# Designing a minibinder against phosphoglycolate phosphatase

The target is a bacterial phosphoglycolate phosphatase.

Target sequence: MRFKGVIFDLDGTLLDTLEDIADSMNTVLKTFNYPTHSLEKYKILVGMGMKNLVTNALPDIARDEASIEKAFKMMFEEYNHRWDKKTKLYPGIEDLLNNLSSKNIKLAVLSNKIDSITQLIFKKYLYKWEFVAVFGERKGIPRKPDPYSLLEIAKIMELRPEEIVLLGDSGTDMTAANNANMYGVGALWGFRLEEELLLHGAKATVKRPMDLFTLFEK

Starting binder sequence: GRRIVGSPEEIFRLAIRRLIELLRRVAALPPSDGERIQDYLDRARYLLPAIQEQYSAEQIAAMARRVLRE

The two are predicted to dock like this:
């Protein structure tokens, strides 16, 4: 198999964003005098977009539409000011991106994170490498695991889906890769269990970012 | 290292083994450690539906019995 492109998830894959997300949501919860959650809980809550995270972080009694919308607006405001406080690239990601770039492998980002914040993160942490597309969650465009944005990126890359690796840390990413006929690889340093990745159809899993590079050495 | 994914049956077995391990960790914690108990329960709550999407309750019970004999 010859791979010529990599599409990356952001949270839990390229960047350790967990603490900034958790601090933001916990600040919102405290404002409403609601229970906060552990970092381990946030590993489960992240991945299906901000509205989903807010909904599931709220107590059951506060999951009416008006309460969700109010908390969502506060979470967006809070995270828009916190997104870069503790966020950092995972160890080994810079080496991976350097090596992939040196082999002219096409690079892109697809995240279920709100697109405006995705762009801010890209400009601060990922500007050194050429990415042909950087997409967060866009209005009117279905999120992963729907394959729409993955297939859009394949067209931008001018590659067939089977020539593309999707690296992600959740079952949603593995399902998305399968839906797009791409090669799904599970990042074990991220948020979810390896068994979740395997059950959702991961073709391989990797313990460190540079382990992915072995797919491109031939 | 990089893992090349095994057969569907081996994945199923590994997932059931993980589920059982999560519950064993819950059982090992004192009742006063509610946050850690809830963290493990939350992991199990996300893993179990992923198994149930592919396997019937009868299949899950049979695999669980096989894993428990290990």
């Amino acid at each position: 198999m010859r791979f010529k492109g990599v599409i990356f998830d952001l949270d839990g894959t390229l960047l350790d964003t967990l603490e900034d997300i958790a601090d933001s949501m916990n600040t919102v919860l405290k404002t409403f005098n609601y229970p906060t959650h552990s970092l381990e809980k946030y590993k489960i809550l992240v991945g299906m977009g901000m509205k989903n995270l807010v909904t599931n972080a709220l107590p059951d009694i506060a999951r009416d539409e008006a309460s969700i919308e109010k908390a969502f607006k506060m979470m967006f405001e809070e995270y828009n000011h916190r997104w870069d406080k503790k966020t950092k690239l995972y160890p080994g990601i810079e080496d991976l991106l350097n090596n992939l770039s040196s082999k002219n492998i096409k690079l892109a980002v697809l995240s279920n994170k709100i697109d405006s914040i995705t762009q801010l993160i890209f400009k601060k942490y990922l500007y050194k490498w050429e990415f042909v597309a950087v997409f967060g969650e866009r209005k009117g465009i279905p999120r992963k695991p729907d394959p729409y944005s993955l297939l859009e990126i394949a067209k931008i890359m001018e590659l067939r889906p089977e020539e593309i690796v999707l690296l992600g840390d959740s079952g949603t990413d593995m399902t998305a890769a399968n839906n797009a006929n791409m090669y799904g690889v599970g990042a074990l340093w991220g948020f979810r269990l390896e068994e979740e990745l395997l059950l959702h159809g991961a073709k391989a899993t990797v313990k460190r970012p540079m382990d992915l590079f072995t797919l491109f050495e031939k | 290292g990089r893992r090349i994914v095994g057969s569907p049956e081996e994945i199923f077995r590994l997932a059931i083994r993980r589920l059982i391990e999560l519950l064993r960790r819950v059982a090992a914690l004192p009742p006063s450690d509610g946050e850690r108990i809830q963290d493990y329960l939350d992991r199990a709550r996300y893993l179990l539906p992923a198994i149930q999407e592919q396997y019937s309750a009868e299949q899950i019970a049979a695999m669980a019995r096989r894993v428990l004999r290990e």

None of these binders has been made or assayed; all structures and binding effects are computed.

## Mutant 1: A15N

The starting design is the current lead. Its A15, in helix 1, rests against target L199 and is replaced by the larger, polar asparagine.

A15N gives a large loss of predicted affinity. The mutant cannot be placed reliably on the target, so its contacts are unknown. Asparagine probably needs more room than this site offers, and a leucine side chain cannot hydrogen-bond with its amide. The current lead keeps A15.

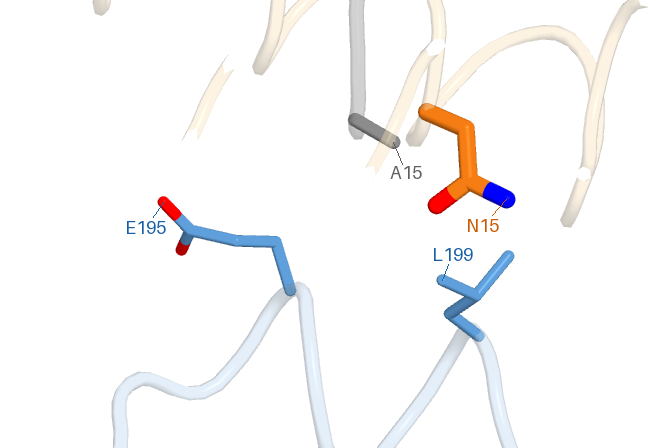
A15N near target E195 and L199, with the old side chain in gray, the new one in orange and target residues in blue. Each close-up shows one of several predicted models, with close polar atoms joined by dashes; some don't hold up in repeat predictions, and the text doesn't count them.

## Mutant 2: E35I

Binder E35, in helix 2, lies against target S38. Isoleucine replaces its charged side chain with a branched hydrocarbon.

In the prediction, E35I seems binding-neutral. I35 makes no lasting contact with the target, and binder A50 loses its packing against target L199. The contact with S38 therefore appears to contribute little. E35 is retained.

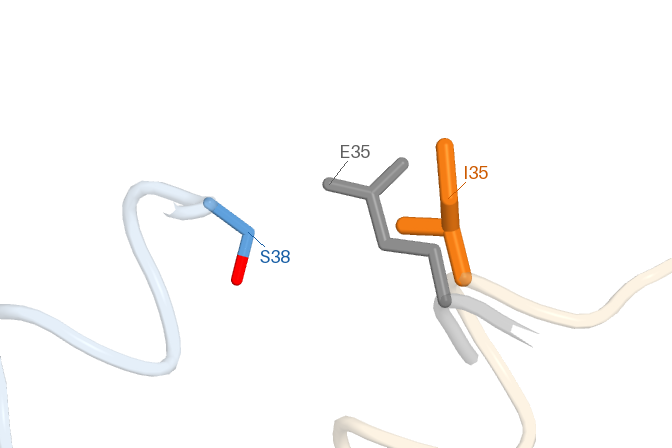
E35I beside target S38.

## Mutant 3: Y46F+L47P

In binder helix 2, Y46 touches target I44 and L47 touches target E195. The replacements remove the tyrosine hydroxyl and put proline next door.

This mutant is predicted to bind far less tightly than the current lead, and no dependable bound structure emerges. Proline is the likelier cause, since it lacks the backbone NH needed for helical hydrogen bonding, but the pair does not separate the two effects. Neither replacement is kept.

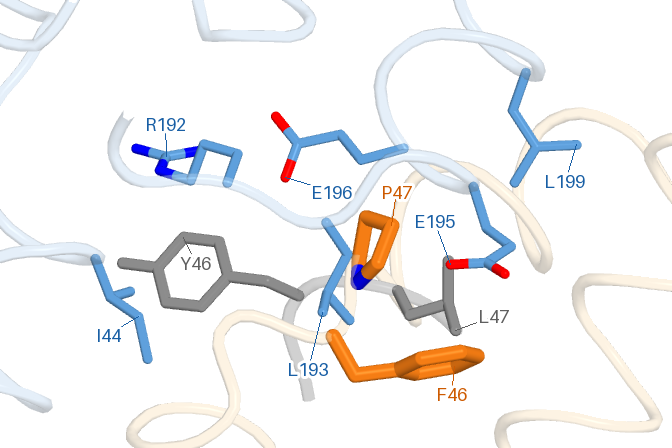
Y46F+L47P laid onto the current lead's pose, near target I44, R192, E195 and L199.

## Mutant 4: A15L+R43Q

Binder A15, beside target L199, grows to leucine. R43 in helix 2 becomes neutral glutamine. The arginine forms a salt bridge with target E40, hydrogen-bonds to the F191 backbone and touches I44, L193 and the target's like-charged K43.

The computed effect of A15L+R43Q is to weaken binding greatly. The mutant's placement is too uncertain to assign contacts. Crowding at position 15 would agree with A15N, although the share due to R43Q is unknown. The current lead stands.

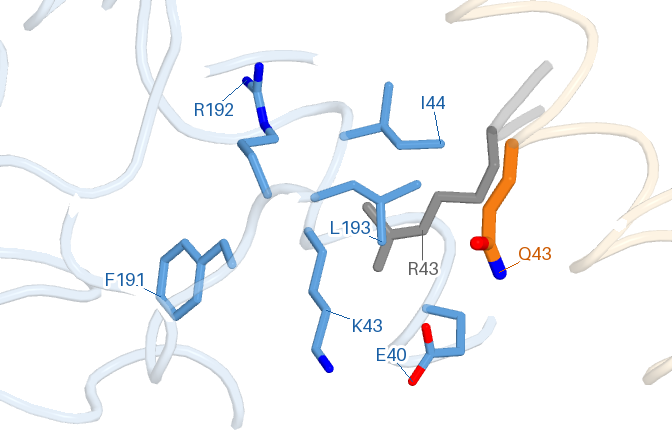
R43Q among target E40, K43, I44, F191 and L193.

## Mutant 5: V5A

V5, in the binder's N-terminal loop, contacts target L198 and K203. Alanine trims its side chain to a methyl group.

Against the current lead, V5A wins on predicted affinity. A5 still touches K203 and now forms a backbone-to-backbone hydrogen bond with it. The L198 contact disappears, as does that between binder R43 and target I44. The smaller residue may let the main chains approach closely enough to repay the lost packing. This mutant becomes the current lead.

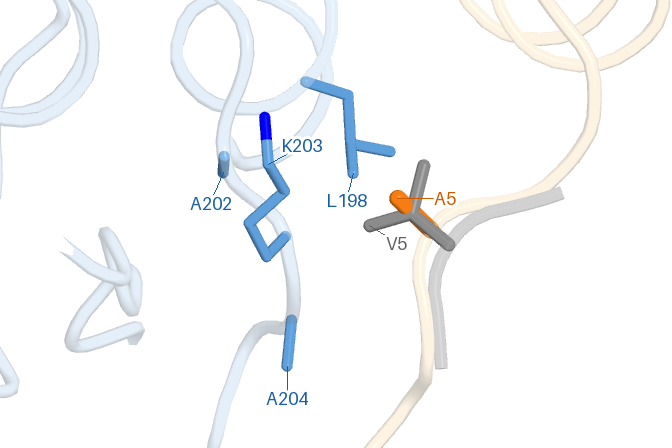
V5A with target L198, A202, K203 and A204.

## Mutant 6: Y46L

Binder Y46 leans on target I44 from helix 2. Leucine offers a hydrophobic surface without the aromatic ring.

Y46L gives roughly unchanged predicted affinity. L46 touches target I44 and R192, while binder L47 gains contact with target E196. Covering I44 apparently does not require a ring, and the added contacts bring no clear benefit. The replacement is not adopted.

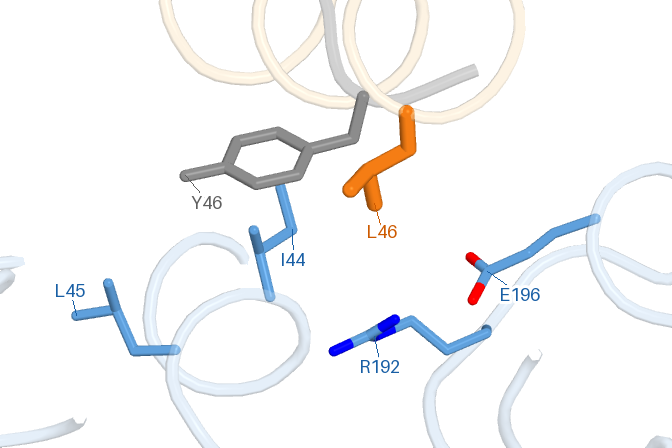
Y46L near target I44, L45, R192 and E196.

## Mutant 7: D42K+R43N

In helix 2, binder D42 forms a salt bridge with target K41, while R43 pairs with target E40 and contacts F191 and L193. The replacements reverse the first charge and remove the second.

D42K+R43N seems to hurt modelled binding badly. K42 lies against the positive K41, N43 only grazes target E40, I44 and L193, and binder E35 leaves target S38. Turning attraction into repulsion is a plausible cause, though shortening residue 43 may contribute. Both replacements are discarded.

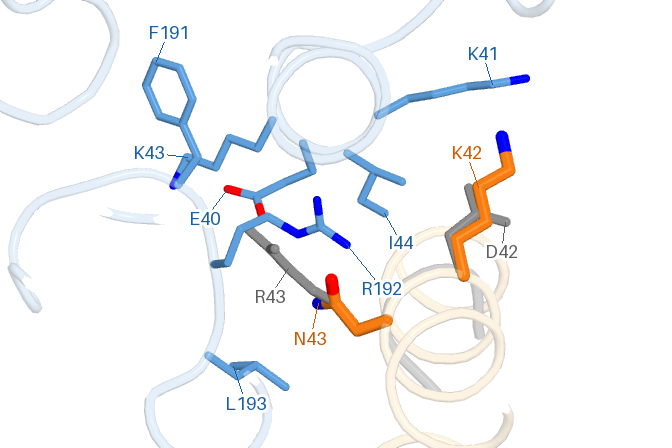
D42K+R43N facing target E40, K41, K43, I44 and L193.

## Mutant 8: G1E

The binder's first residue, G1, uses its backbone to hydrogen-bond with target D211 and the backbone of K207. Glutamate adds an acidic side chain.

Taken alone, G1E is expected to bind about as tightly as the current lead. E1 preserves those bonds, although binder R3 loses its packing against target E194. Because position 1 interacts through its main chain, its side chain probably matters little. G1 stays.

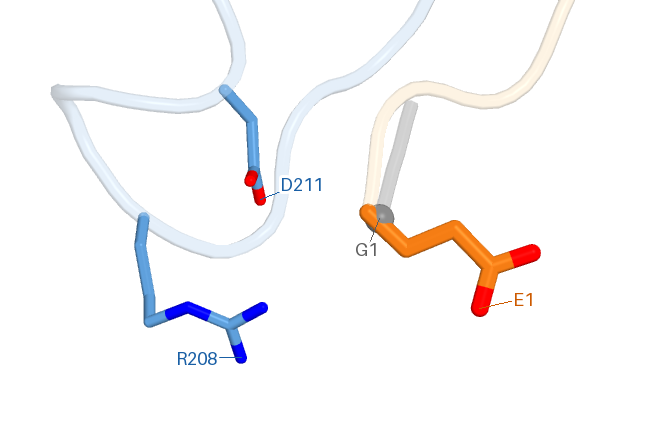
G1E near target R208 and D211.

## Mutant 9: R18M+D39F

Binder R18, in helix 1, lies along target L193 and E195 and forms a salt bridge with the latter. D39, in helix 2, hydrogen-bonds to target S38 and touches E40. Both become hydrophobic.

What R18M+D39F does to predicted binding is weaken it. M18 touches only E195 and F39 only E40, and binder E35 also loses S38. Neither new side chain can reproduce the old polar interactions, which likely explains the decline, but their shares are unresolved. The current lead is unchanged.

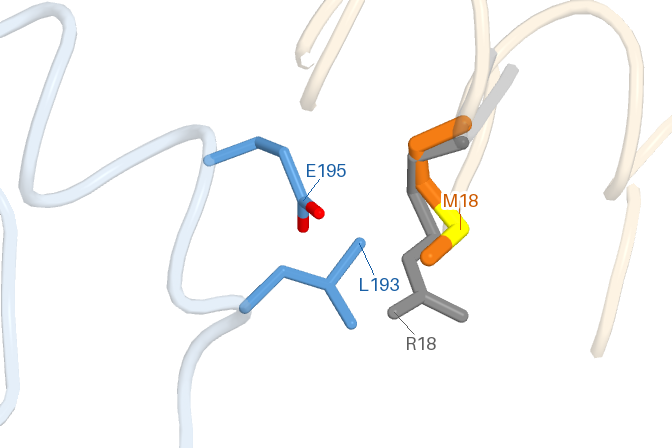
R18M beside target L193 and E195.

## Mutant 10: R18T

Binder R18, the partner of target L193 and E195, now changes by itself to the short, polar threonine.

Against the current lead, R18T loses heavily on predicted affinity. T18 touches and hydrogen-bonds to E195, and binder L14 gains contact with that glutamate, but the salt bridge and L193 contact are gone. Together with the previous mutant, this suggests that position 18 needs arginine's charge and reach. R18 is kept.

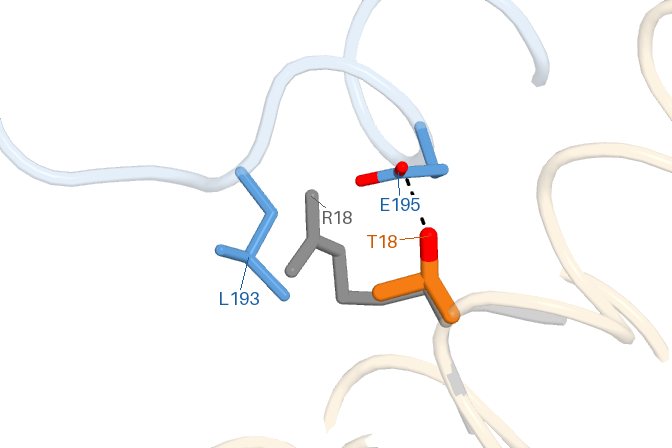
R18T beside target L193 and E195.

## Mutant 11: R2E

In the binder's N-terminal loop, R2 covers target A204, V206 and L215 and hydrogen-bonds to T214. Glutamate reverses its charge.

R2E gives approximate parity in predicted affinity. E2 keeps all these contacts except V206. Binder G1 loses its bond to target K207, and binder R3 its packing against target E194. Charge seems unimportant at position 2, perhaps because either side chain can lay its carbon stem on this largely nonpolar patch. The replacement is not carried forward.

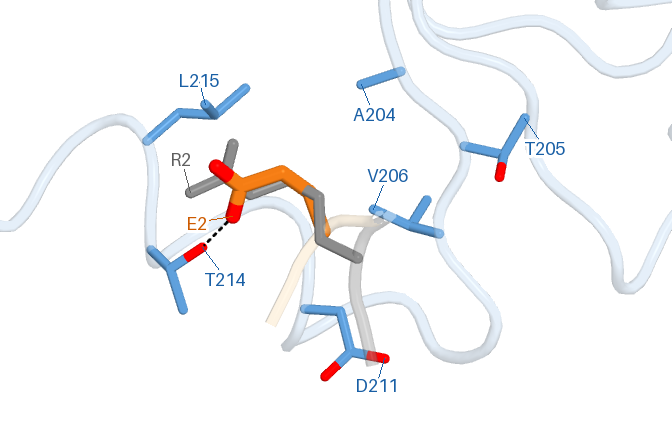
R2E with target A204, V206, T214 and L215.

## Mutant 12: R43Q+Y46H

Binder R43 pairs with target E40 and contacts F191 and L193, but sits near the target's positive K43. Binder Y46 touches target I44. They become glutamine and histidine, respectively.

R43Q+Y46H seems to help binding in the prediction. H46 keeps the I44 contact and hydrogen-bonds to target R192 and E196, while Q43 merely brushes E40, I44 and L193. The new bonds, relief of repulsion from K43, or both may outweigh the lost salt bridge. Since R43Q is tolerated here, A15L becomes the stronger suspect in mutant 4. Both replacements join V5A in the current lead.

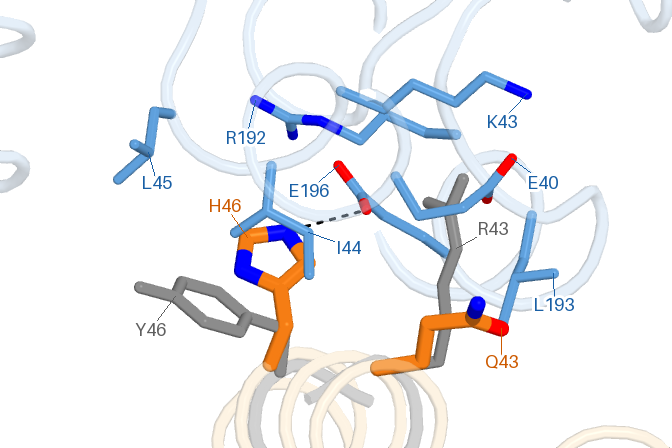
R43Q+Y46H among target E40, K43, I44, R192 and E196.

## Mutant 13: R2I+A50I

Binder R2 lies on target A204, V206 and L215 and bonds to T214. A50, in helix 2, scarcely reaches target L199 and H200. Each becomes isoleucine.

This mutant is predicted to bind more tightly than the current lead. I2 keeps the nonpolar contacts without the T214 bond, and I50 settles against target E196, L199 and H200. Hydrogen bonds from binder G1 to target K207 and from binder H46 to target R192 are lost. Better filling of the space at position 50 is a reasonable explanation, but neither replacement is tested alone. Both enter the current lead.

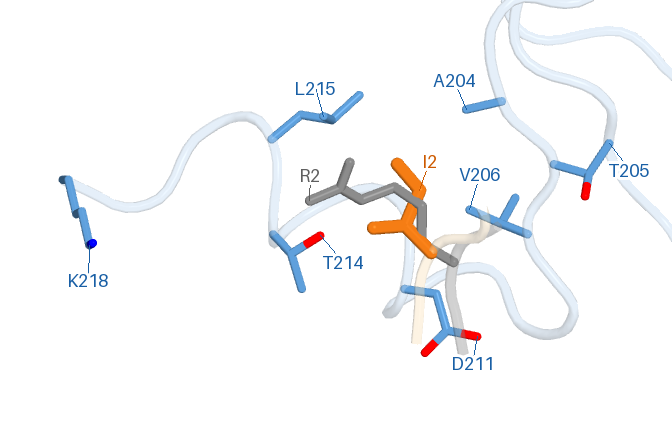
R2I with target A204, V206, T214 and L215.

## Mutant 14: A15H+D42W

Binder A15 now touches target E195 as well as L199, and binder D42 retains its salt bridge to target K41. Both receive aromatic side chains.

The predicted effect of A15H+D42W is to weaken binding sharply, leaving no trustworthy bound arrangement to inspect. Histidine may crowd position 15, and tryptophan cannot form the salt bridge. Either explanation agrees with earlier mutants, and neither replacement is kept.

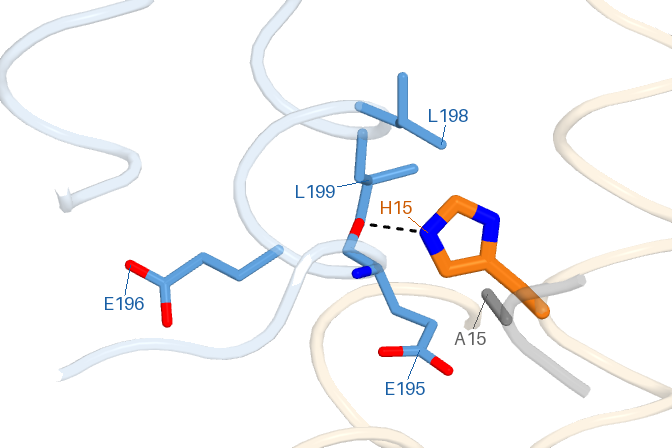
A15H near target E195, E196, L198 and L199.

## Mutant 15: I2H

Binder I2 rests on target A204, V206 and L215. Histidine puts a polar ring at this loop position.

Against the current lead, I2H roughly ties on predicted affinity. H2 touches target T214 and L215 and hydrogen-bonds to T214 through both backbone and side chain. These bonds may offset the lost contacts with A204 and V206. I2 stays.

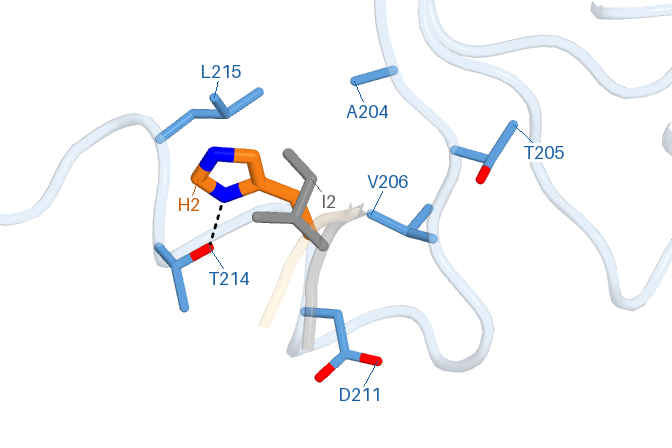
I2H with target A204, V206, T214 and L215.

## The resulting design: R2I+V5A+R43Q+Y46H+A50I

Mutant 13 is the best design overall. Its interface is modelled with confidence, and its predicted binding is far better than that of the starting design.

Final binder sequence: GIRIAGSPEEIFRLAIRRLIELLRRVAALPPSDGERIQDYLDQARHLLPIIQEQYSAEQIAAMARRVLRE

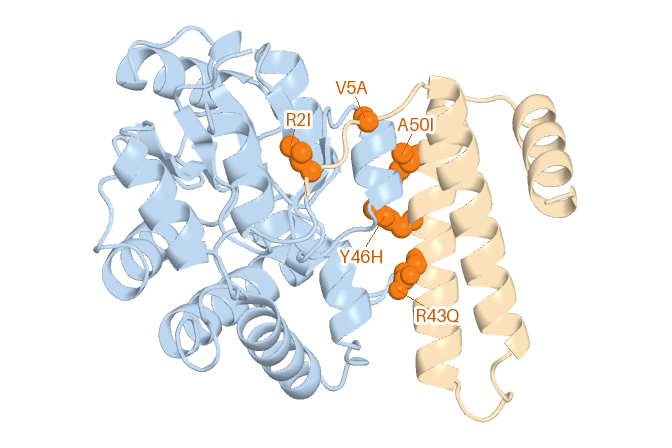
The final complex, with the target in pale blue, the binder in pale orange and side chains that differ from the start as orange spheres.

## What the target wants from a binder

The predictions favor a close fit around the target helix bearing E195 and L199. On binder helix 1, this means a small alanine at position 15 and a long, positive arginine at 18 to pair with E195. Binder I11 also covers target L198 and L199, though it is never varied.

On binder helix 2, the favored combination has an acidic D42 opposite target K41, a polar D39 beside target S38, and L47 against target E195. Neutral Q43 with hydrogen-bonding H46 is favored as a pair, as is the larger hydrophobic I50 with I2 in the loop. Binder E35 appears less important.

The binder's N-terminal loop meets a target strand through backbone hydrogen bonds, from R3 to target T205 and from A5 to target K203. Alanine is preferred over valine at position 5, while position 1 tolerates glutamate and position 2 accepts varied chemistry.

The predictions argue against enlarging binder position 15 or giving up R18. On evidence from paired replacements only, they also disfavor proline within helix 2 and a positive or bulky residue facing target K41.